# Mutating an antibody Fv against a helicase associated domain

The target is a helicase associated domain-containing protein from Prevotellaceae, possibly just one domain of it.

Target sequence: MTQDERWVVKWREVMDFMTVNKRRPSKFVDEERGMRNWWKHQQKLFNAGELKEERVEMFNQLLELGERYKHINQWM

Starting Fv, with heavy (H:) and light (L:) chains each numbered sequentially and target residues left unprefixed: VH: EVQLVESGGGVVQPGGSLRLSCAVSGFTPNSYSDHWVRQAPGKGLDWVSLIRKSGGSTYYADSVKGRFTISRDSSKNSLYLQMNSLRTEDTALYYCAKRELKKVGILVRISEIWGQGTMVTVSS VL: DIQMTQSPSSLSASVGDRVTITCRASQSIVFLLNWYQQKPGKAPKLLIYVASKLQSGVPSRFSGSGSGTDFTLTISSLQPEDFATYYCQQSFSTPRTFGPGTKVDIK

Modelled complex:
């Protein structure tokens, strides 16, 4: 599996989580911490302009979905 | 207004070399990747190469790999394509393009700027 | 490498017609598909990126859809200025590849 394919798998995992659970992954839930940590790392790269161009477009979609559920998740 | 101007095209025999330049008039602080795209007369678009802003990684179409080198001189705000061992099938109009990503709120907007092309003719 | 195909290779239509152009990738590109318009003697113009988002200044009669391997560009009411060749391009992986193009002629 290529590095790009591996990245897409993780991206889809996070997207699917939010679609099913109607909330963002939580740092306080063991099963979700990996997804949340991955997100934070990508966010750092995104904010620094260092995320691969191809991934920026996919990460935008993740951010849009996450904004939809941000209010629900902020107290968890 | 930002404009891209390609230069360095011309007529060359097979096996020859040319260096294409792409000069930027104006300020492009948000350029994320720079590209060369070519179009043979009467044919479709053919992606040639890109160089990433971050890390300077370069990528090439299989048809040009090992013969063409993309490079950037940030001090001159210029993009280059060194073309060696030219073949008749390299005959095309060569465009440079810059892909810019601009952060707007939490999202990024995408834009592209294209030049008008410089003609390369490889004939014996 | 990801191969891109387009259908049809050319078409003729009347002003006001609904026109649909399809693009297919040899493997999933998720939604990282651009559509370009090129008029004779001009540089290509980005119309749509990420399959469905219109670039600034592009008329709303243009729309795009699709994900995975199958994508469409639709012109809801063809105008005389839409005479051009249309290219899809995947931007998921390098080498970035264009489709062969679809020429649209106005009757």
């Amino acid at each position: 599996m290529t590095q790009d394919e591996r990245w897409v798998v993780k991206w889809r995992e996070v997207m699917d989580f939010m679609t099913v659970n109607k909330r963002r992954p939580s740092k306080f839930v063991d099963e979700e911490r990996g997804m949340r940590n991955w997100w934070k790392h990508q966010q750092k790269l995104f904010n620094a302009g260092e995320l691969k161009e191809e991934r920026v477009e996919m990460f935008n979609q993740l951010l849009e979905l996450g904004e939809r559920y941000k209010h629900i998740n902020q107290w968890m | 207004e930002v404009q891209l101007v390609e230069s360095g095209g011309g007529v060359v025999q097979p096996g020859g070399s040319l260096r294409l330049s792409c000069a930027v008039s104006g300020f492009t602080p948000n350029s994320y990747s720079d590209h060369w795209v070519r179009q043979a007369p009467g044919k479709g678009l053919d992606w040639v190469s890109l160089i990433r802003k971050s890390g300077g990684s370069t990528y090439y179409a299989d048809s040009v790999k090992g013969r063409f080198t993309i490079s950037r001189d940030s001090s001159k705000n210029s993009l280059y394509l060194q073309m060696n061992s030219l073949r008749t099938e390299d005959t095309a109009l060569y465009y440079c393009a810059k892909r810019e990503l601009k952060k707007v709120g939490i999202l990024v907007r995408i834009s592209e700027i294209w030049g008008q092309g410089t003609m390369v003719t490889v004939s014996s | 490498d990801i191969q891109m195909t387009q259908s049809p290779s050319s078409l003729s239509a009347s002003v006001g017609d609904r026109v649909t152009i399809t693009c297919r990738a040899s493997q999933s590109i998720v939604f990282l598909l651009n559509w370009y318009q090129q008029k004779p003697g001009k540089a290509p113009k980005l119309l749509i990126y990420v399959a469905s988002k219109l670039q600034s200044g592009v008329p709303s009669r243009f729309s795009g859809s699709g994900s995975g391997t199958d994508f469409t560009l639709t012109i809801s009411s063809l105008q005389p200025e839409d005479f051009a060749t249309y290219y899809c391009q995947q931007s998921f992986s390098t080498p970035r590849t264009f489709g062969p193009g679809t020429k649209v002629d106005i009757k």

All the structures and binding effects described here come from computer prediction, not from laboratory measurement.

1. What does L:F31R do in CDR-L1? The variant scores far below its parent, the starting design, and is dropped. L:Phe31 lies against the target's Trp11, Met58 and Gln61, whereas with arginine the model cannot place the antibody reliably. There are no new contacts to interpret, but a charged side chain is probably a poor partner for the largely nonpolar surface of Trp11 and Met58.

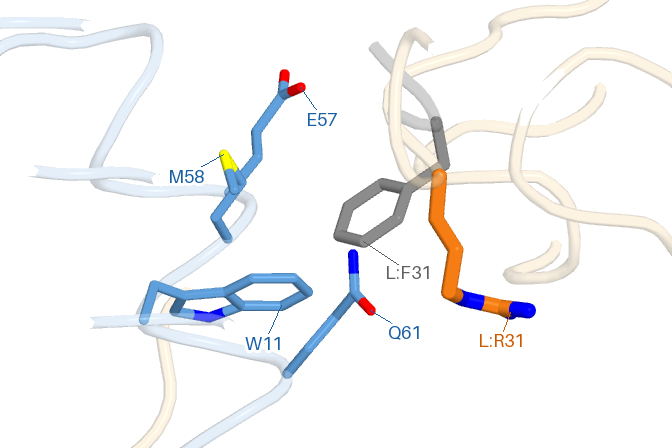
L:F31R beside Trp11, Glu57, Met58 and Gln61, with the old side chain in gray, the new one in orange and target residues in blue. Each close-up shows one of several predicted models, with close polar atoms joined by dashes; the description keeps to bonds found in a majority of the models.

2. How does H:L107S, in CDR-H3, affect the design? It scores level with the parent, which stays in place. The leucine rests on Asn60, Leu63 and Glu64 of a target helix, while serine reaches only Glu64 and forms a hydrogen bond with it. Elsewhere, H:Tyr32 loses its hydrogen bond to the Gly49 backbone and H:Val108 leaves Val56. The new polar interaction may make up for the lost packing.

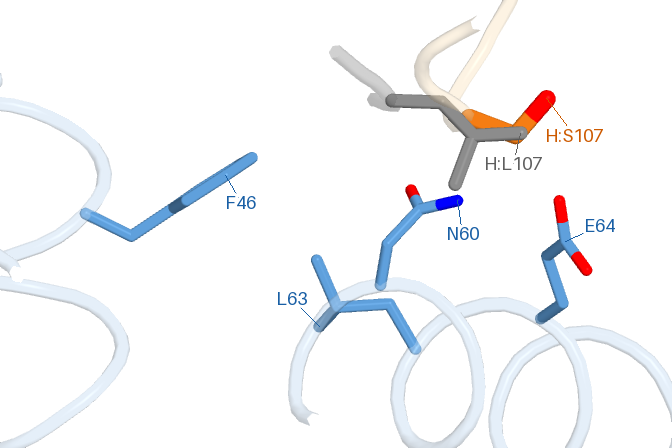
H:L107S shown with Phe46, Asn60, Leu63 and Glu64.

3. What comes of H:K103L in the same loop? The modelled interaction gets weaker, and lysine is retained. H:Lys103 donates a hydrogen bond to Asn47, but leucine has no polar side-chain group and finds no lasting contact. H:Arg52 now meets Lys52, H:Ser54 bonds to the Gly49 backbone and L:Ser91 to Glu57, while the H:Tyr32 bond to Gly49 and the H:Val108 contact with Val56 disappear. Losing both a donor and a positive charge near an acidic site plausibly outweighs the gains.

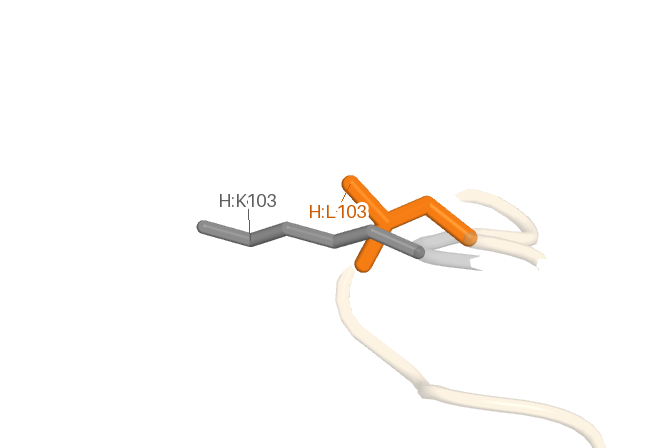
H:K103L with the old binder laid onto the new pose, and no target residue near enough to be drawn.

4. How does the pairing of H:L107Y in CDR-H3 with L:V50L in CDR-L2 fare? It scores below the parent, and neither mutation is kept. Tyrosine holds on to Glu64 but gives up Asn60 and Leu63, and L:Leu50 touches Glu57 just as valine does. H:His35 gains a hydrogen bond to Glu53 and H:Arg52 meets Lys52, while H:Tyr32 loses its bond to Gly49. Unlike serine, tyrosine adds no hydrogen bond in return for the lost packing, which may matter, though either mutation could be responsible.

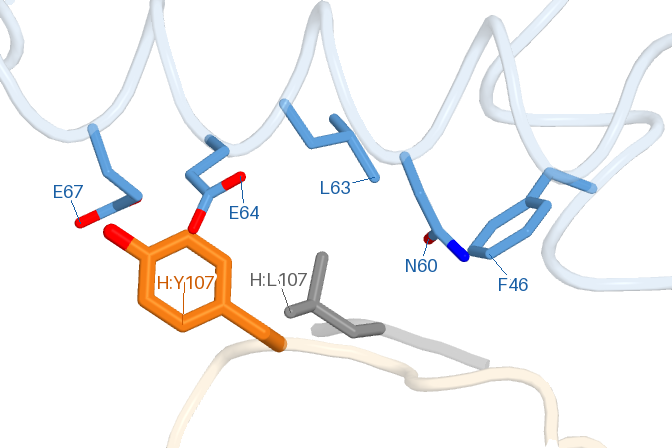
H:L107Y shown with Phe46, Asn60, Leu63, Glu64 and Glu67.

5. What happens with L:F31I in CDR-L1? The modelled interaction gets stronger, and this variant becomes the parent. Of the phenylalanine's partners, Trp11, Met58 and Gln61, isoleucine keeps only Trp11 in this model. However, L:Val50 and L:Lys53 now reach Gln61, and H:Val108 trades Val56 for closer packing with Asn60. H:Tyr32 loses its Gly49 bond, and H:Arg99 sits less snugly against Glu53. A smaller nonpolar side chain may let neighbouring loops settle against the helix while still covering Trp11.

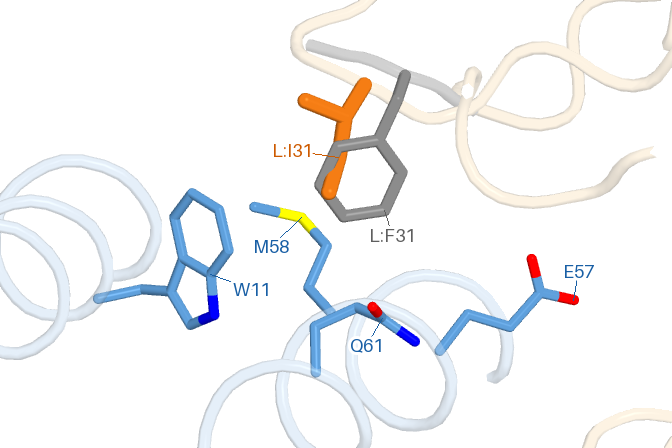
L:F31I shown with Trp11, Glu57, Met58 and Gln61.

6. And if that position changes again, through L:I31N? The variant scores below the parent, so isoleucine stays. Asparagine forms a hydrogen bond with Gln61 but abandons Trp11. L:Lys53 also loses Gln61, while H:Arg52 comes against Glu53. Taken with the arginine result, this suggests that nonpolar contact with the tryptophan ring is worth more here than a polar interaction.

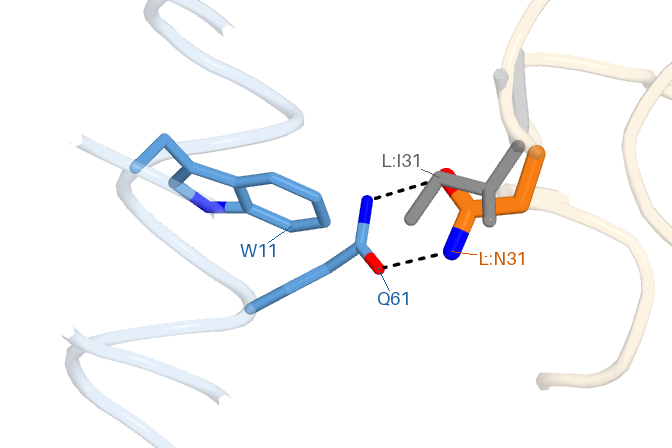
L:I31N shown with Trp11 and Gln61.

7. What follows from combining L:L32K in CDR-L1 with the framework mutation L:Y49V? The modelled interaction gets much weaker, and both are discarded. In the parent, L:Leu32 fits against Glu54 and Met58, and L:Tyr49 has no consistent contact with the target. The variant yields no dependable complex. Lysine may disturb a close nonpolar fit despite the nearby glutamates, or the tyrosine may support the loops indirectly, and this pair cannot tell the two apart.

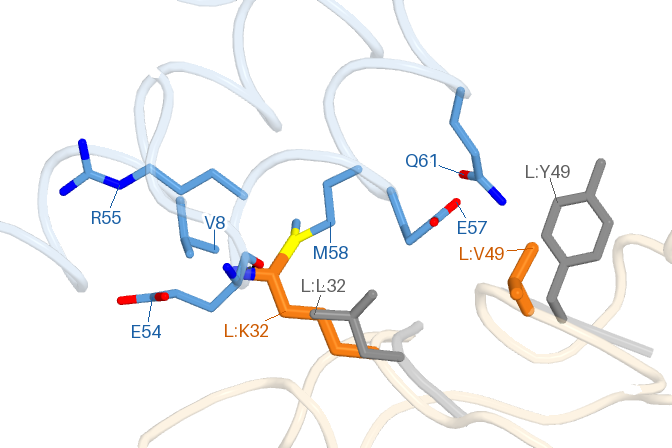
L:L32K and L:Y49V shown with Val8, Glu54, Arg55, Glu57, Met58 and Gln61.

8. What is the effect of L:V30I in CDR-L1? It scores below the parent and is set aside. Valine touches Trp11 and Met58, while isoleucine, longer by one carbon, keeps Met58 but exchanges Trp11 for Val8. Both are nonpolar, so the likely issue is size, with the extra bulk moving the side chain off the tryptophan.

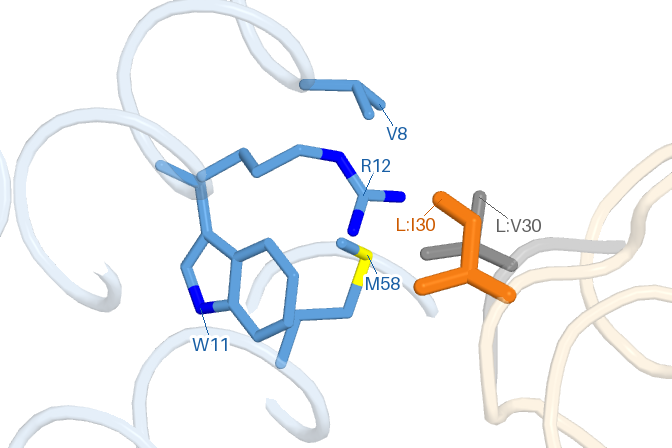
L:V30I shown with Val8, Trp11, Arg12 and Met58.

9. How do H:L101F in CDR-H3 and L:V30Y in CDR-L1 perform together? The modelled interaction weakens, leaving the parent unchanged. H:Phe101 extends the leucine's contact with Val56 to Glu53 and Glu57. L:Tyr30 touches Val8 in place of Trp11 and Met58, although L:Ile31 picks up Met58. The departure from Trp11 resembles that seen with L:V30I, making the tyrosine a reasonable suspect, but the phenylalanine's own effect is unknown.

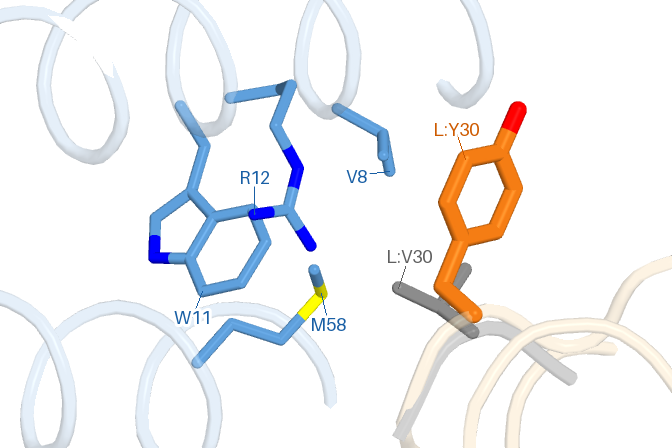
L:V30Y shown with Val8, Trp11, Arg12 and Met58.

10. What does H:Y32L do in CDR-H1? The variant scores above the parent and takes its place. In the parent, the tyrosine lies against Glu53 and Val56 and hydrogen bonds to Glu57, whereas leucine keeps only the Glu53 contact. The contacts do not explain the gain. A smaller side chain might ease crowding beside the helix, but that is conjecture.

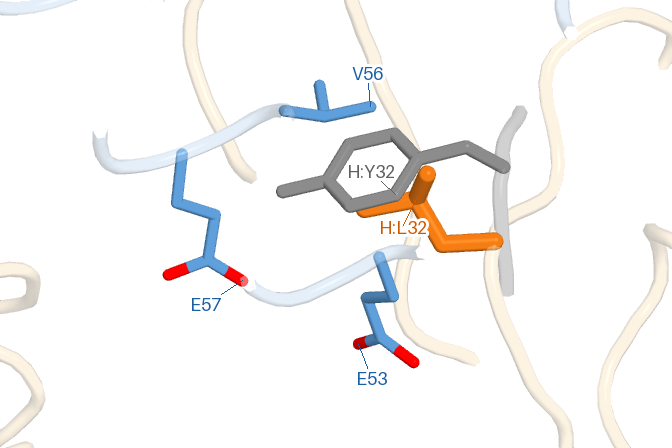
H:Y32L shown with Glu53, Val56 and Glu57.

11. Where does H:S54V, in CDR-H2, leave the design? The modelled interaction is essentially unchanged, and the mutation is not adopted here. Serine only grazes Gly49 in a target loop, and valine brushes Gly49, Glu50 and Leu51. Such light contact at the rim of the interface probably contributes little with either side chain.

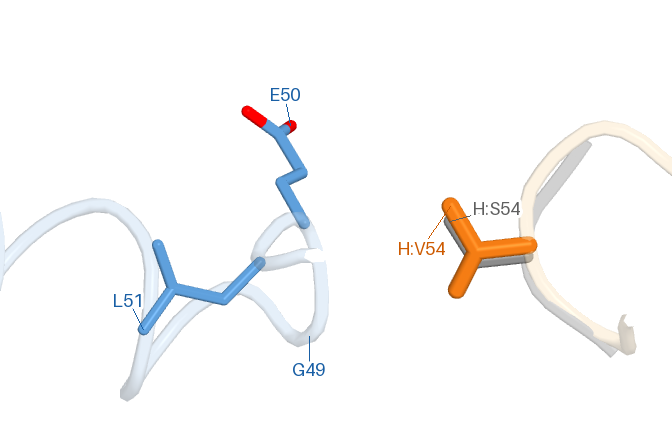
H:S54V shown with Gly49, Glu50 and Leu51.

12. What about H:R52K in CDR-H2 together with H:V108I in CDR-H3? This variant scores below the parent, and both mutations are dropped. H:Arg52 forms salt bridges with Glu53 and Glu54, but lysine retains only Glu54. H:Ile108 reproduces the valine's packing with Phe46 and Asn60 and its backbone hydrogen bond to Asn60, and H:Arg109 gains a salt bridge to Glu64. Arginine's broad charged group may be better at spanning adjacent glutamates, although a cost from the bulkier isoleucine cannot be excluded.

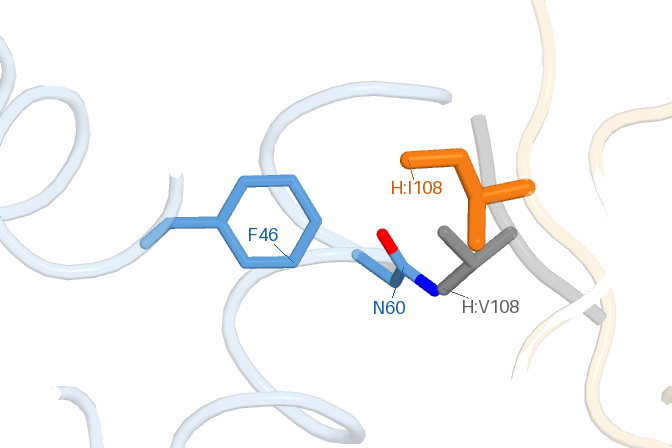
H:V108I shown with Phe46 and Asn60.

13. How does the design respond to L:R96P in CDR-L3? The modelled interaction becomes far weaker, so arginine remains. L:Arg96 pairs with the charges of Glu53 and Glu54, while proline makes no stable contact, and a new touch between L:Phe92 and Val8 does not compensate. The lost salt bridges are the likeliest cause, though proline could also reshape the loop.

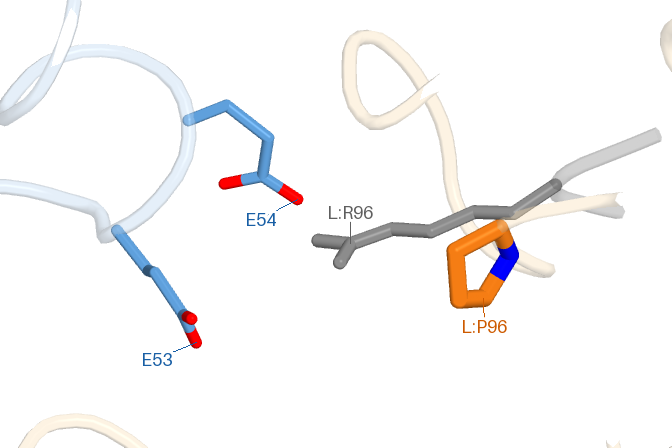
L:R96P shown with Glu53 and Glu54.

14. What results from L:L32F in CDR-L1? It scores far below the parent and is not carried forward. Here the leucine nestles among Glu54, Glu57 and Met58, and with phenylalanine the predicted arrangement becomes uncertain. Since the side chain is still nonpolar, the rigid ring is probably too large or the wrong shape for the space.

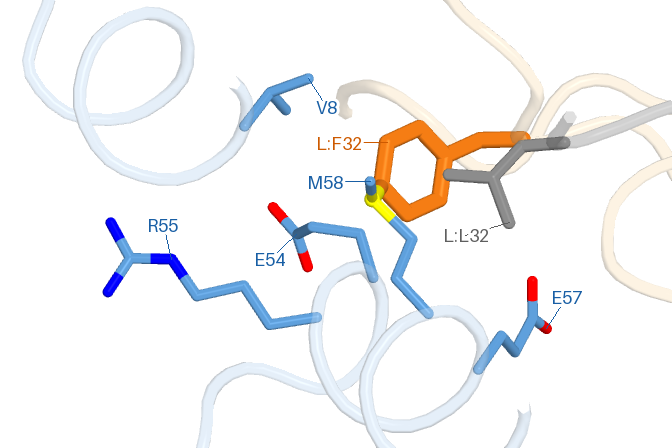
L:L32F shown with Val8, Glu54, Arg55, Glu57 and Met58.

15. What happens when H:N30E in CDR-H1 accompanies H:S54V in CDR-H2? The modelled interaction gets stronger, and both mutations enter the parent. Neither asparagine nor glutamate at H:30 keeps in contact with the target, and H:Val54 again skims Gly49, Glu50 and Leu51, where serine grazes only Gly49. Because H:S54V alone is neutral in the same parent, the gain points to H:N30E or to the combination. The contacts offer no mechanism.

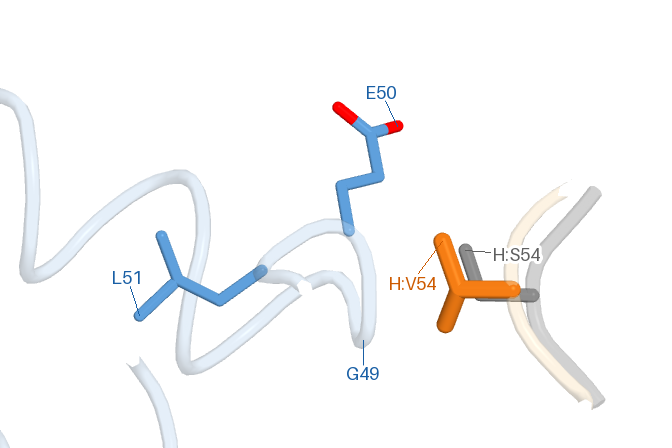
H:S54V shown with Gly49, Glu50 and Leu51.

16. How does L:L32A fare in CDR-L1? The variant scores far below the parent, and leucine is kept. The leucine's packing against Glu54 and Met58 gives way to a complex the model cannot settle on. Alanine presumably leaves a gap. Along with the phenylalanine result and, less directly, the lysine one, this suggests a site that needs leucine's particular size and shape.

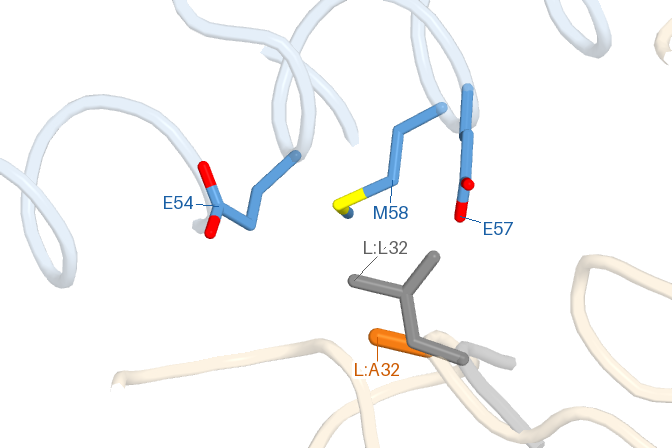
L:L32A shown with Glu54, Glu57 and Met58.

17. What does H:S33N change in CDR-H1? The modelled interaction gets weaker, so serine stays. Serine hydrogen bonds to Glu53, and asparagine does too, adding a backbone bond and closer packing. But H:Arg52 now lies near the like charge of Lys52, L:Val30 loses Met58 and L:Ile31 loses Gln61, while L:Ile31 gains Met58 and H:Val54 gains Glu50. The larger side chain may shift the whole antibody, costing more than it earns locally.

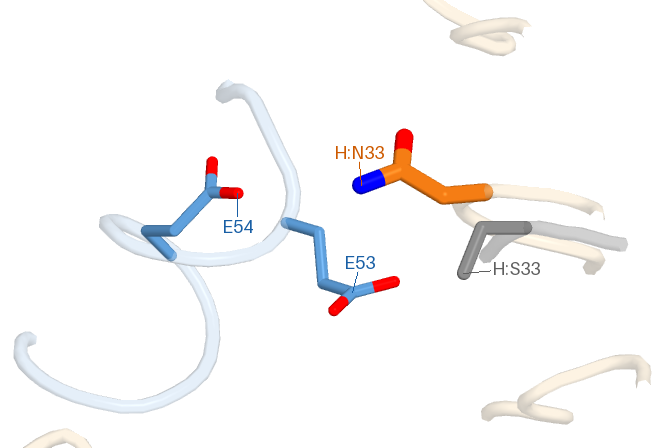
H:S33N shown with Glu53 and Glu54.

The best design overall is variant 15, which carries L:F31I, H:Y32L, H:N30E and H:S54V. It scores far above the starting design, and its interface is predicted with confidence.

Final sequence: VH: EVQLVESGGGVVQPGGSLRLSCAVSGFTPESLSDHWVRQAPGKGLDWVSLIRKVGGSTYYADSVKGRFTISRDSSKNSLYLQMNSLRTEDTALYYCAKRELKKVGILVRISEIWGQGTMVTVSS VL: DIQMTQSPSSLSASVGDRVTITCRASQSIVILLNWYQQKPGKAPKLLIYVASKLQSGVPSRFSGSGSGTDFTLTISSLQPEDFATYYCQQSFSTPRTFGPGTKVDIK

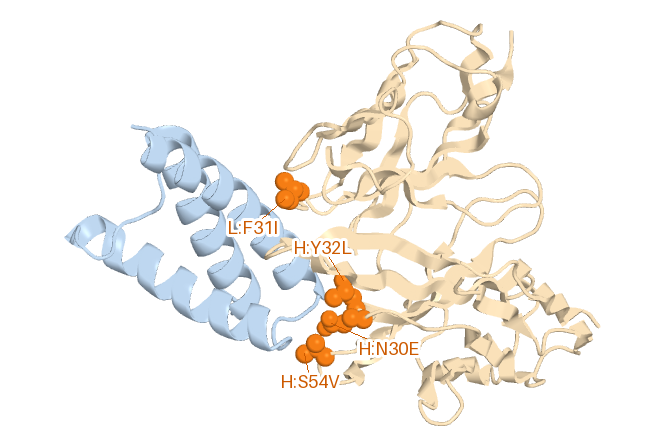
The whole final complex, with the target in pale blue, the binder in pale orange and side chains that differ from the start as orange spheres.

What does this target want from a binder? The predictions favor positive charges facing its helical glutamates: H:Arg52 at Glu54, L:Arg96 at Glu53 and Glu54, H:Arg99 at Glu53 and Glu57, and L:Lys53 at Glu64. Beside Glu53, they prefer a small hydrogen-bonding serine at H:33 and leucine over tyrosine at H:32.

Around Trp11 and Met58, they favor closely fitted aliphatic side chains, namely L:Val30, L:Ile31 and L:Leu32. CDR-H3 covers the rest of the site, with H:Val108 at Phe46 and Asn60, H:Ile110 at Glu57, H:Ile106 at Glu67, and H:Leu107, which can also be serine, at Glu64.

The changes to avoid, according to the predictions, are added bulk at L:30, polar or charged residues at L:31, a larger or smaller side chain at L:32, and loss of L:Arg96 or H:Lys103. Extra contacts alone do not ensure a stronger modelled interaction, and appear to count for less than preserving the salt bridges and the nonpolar fit.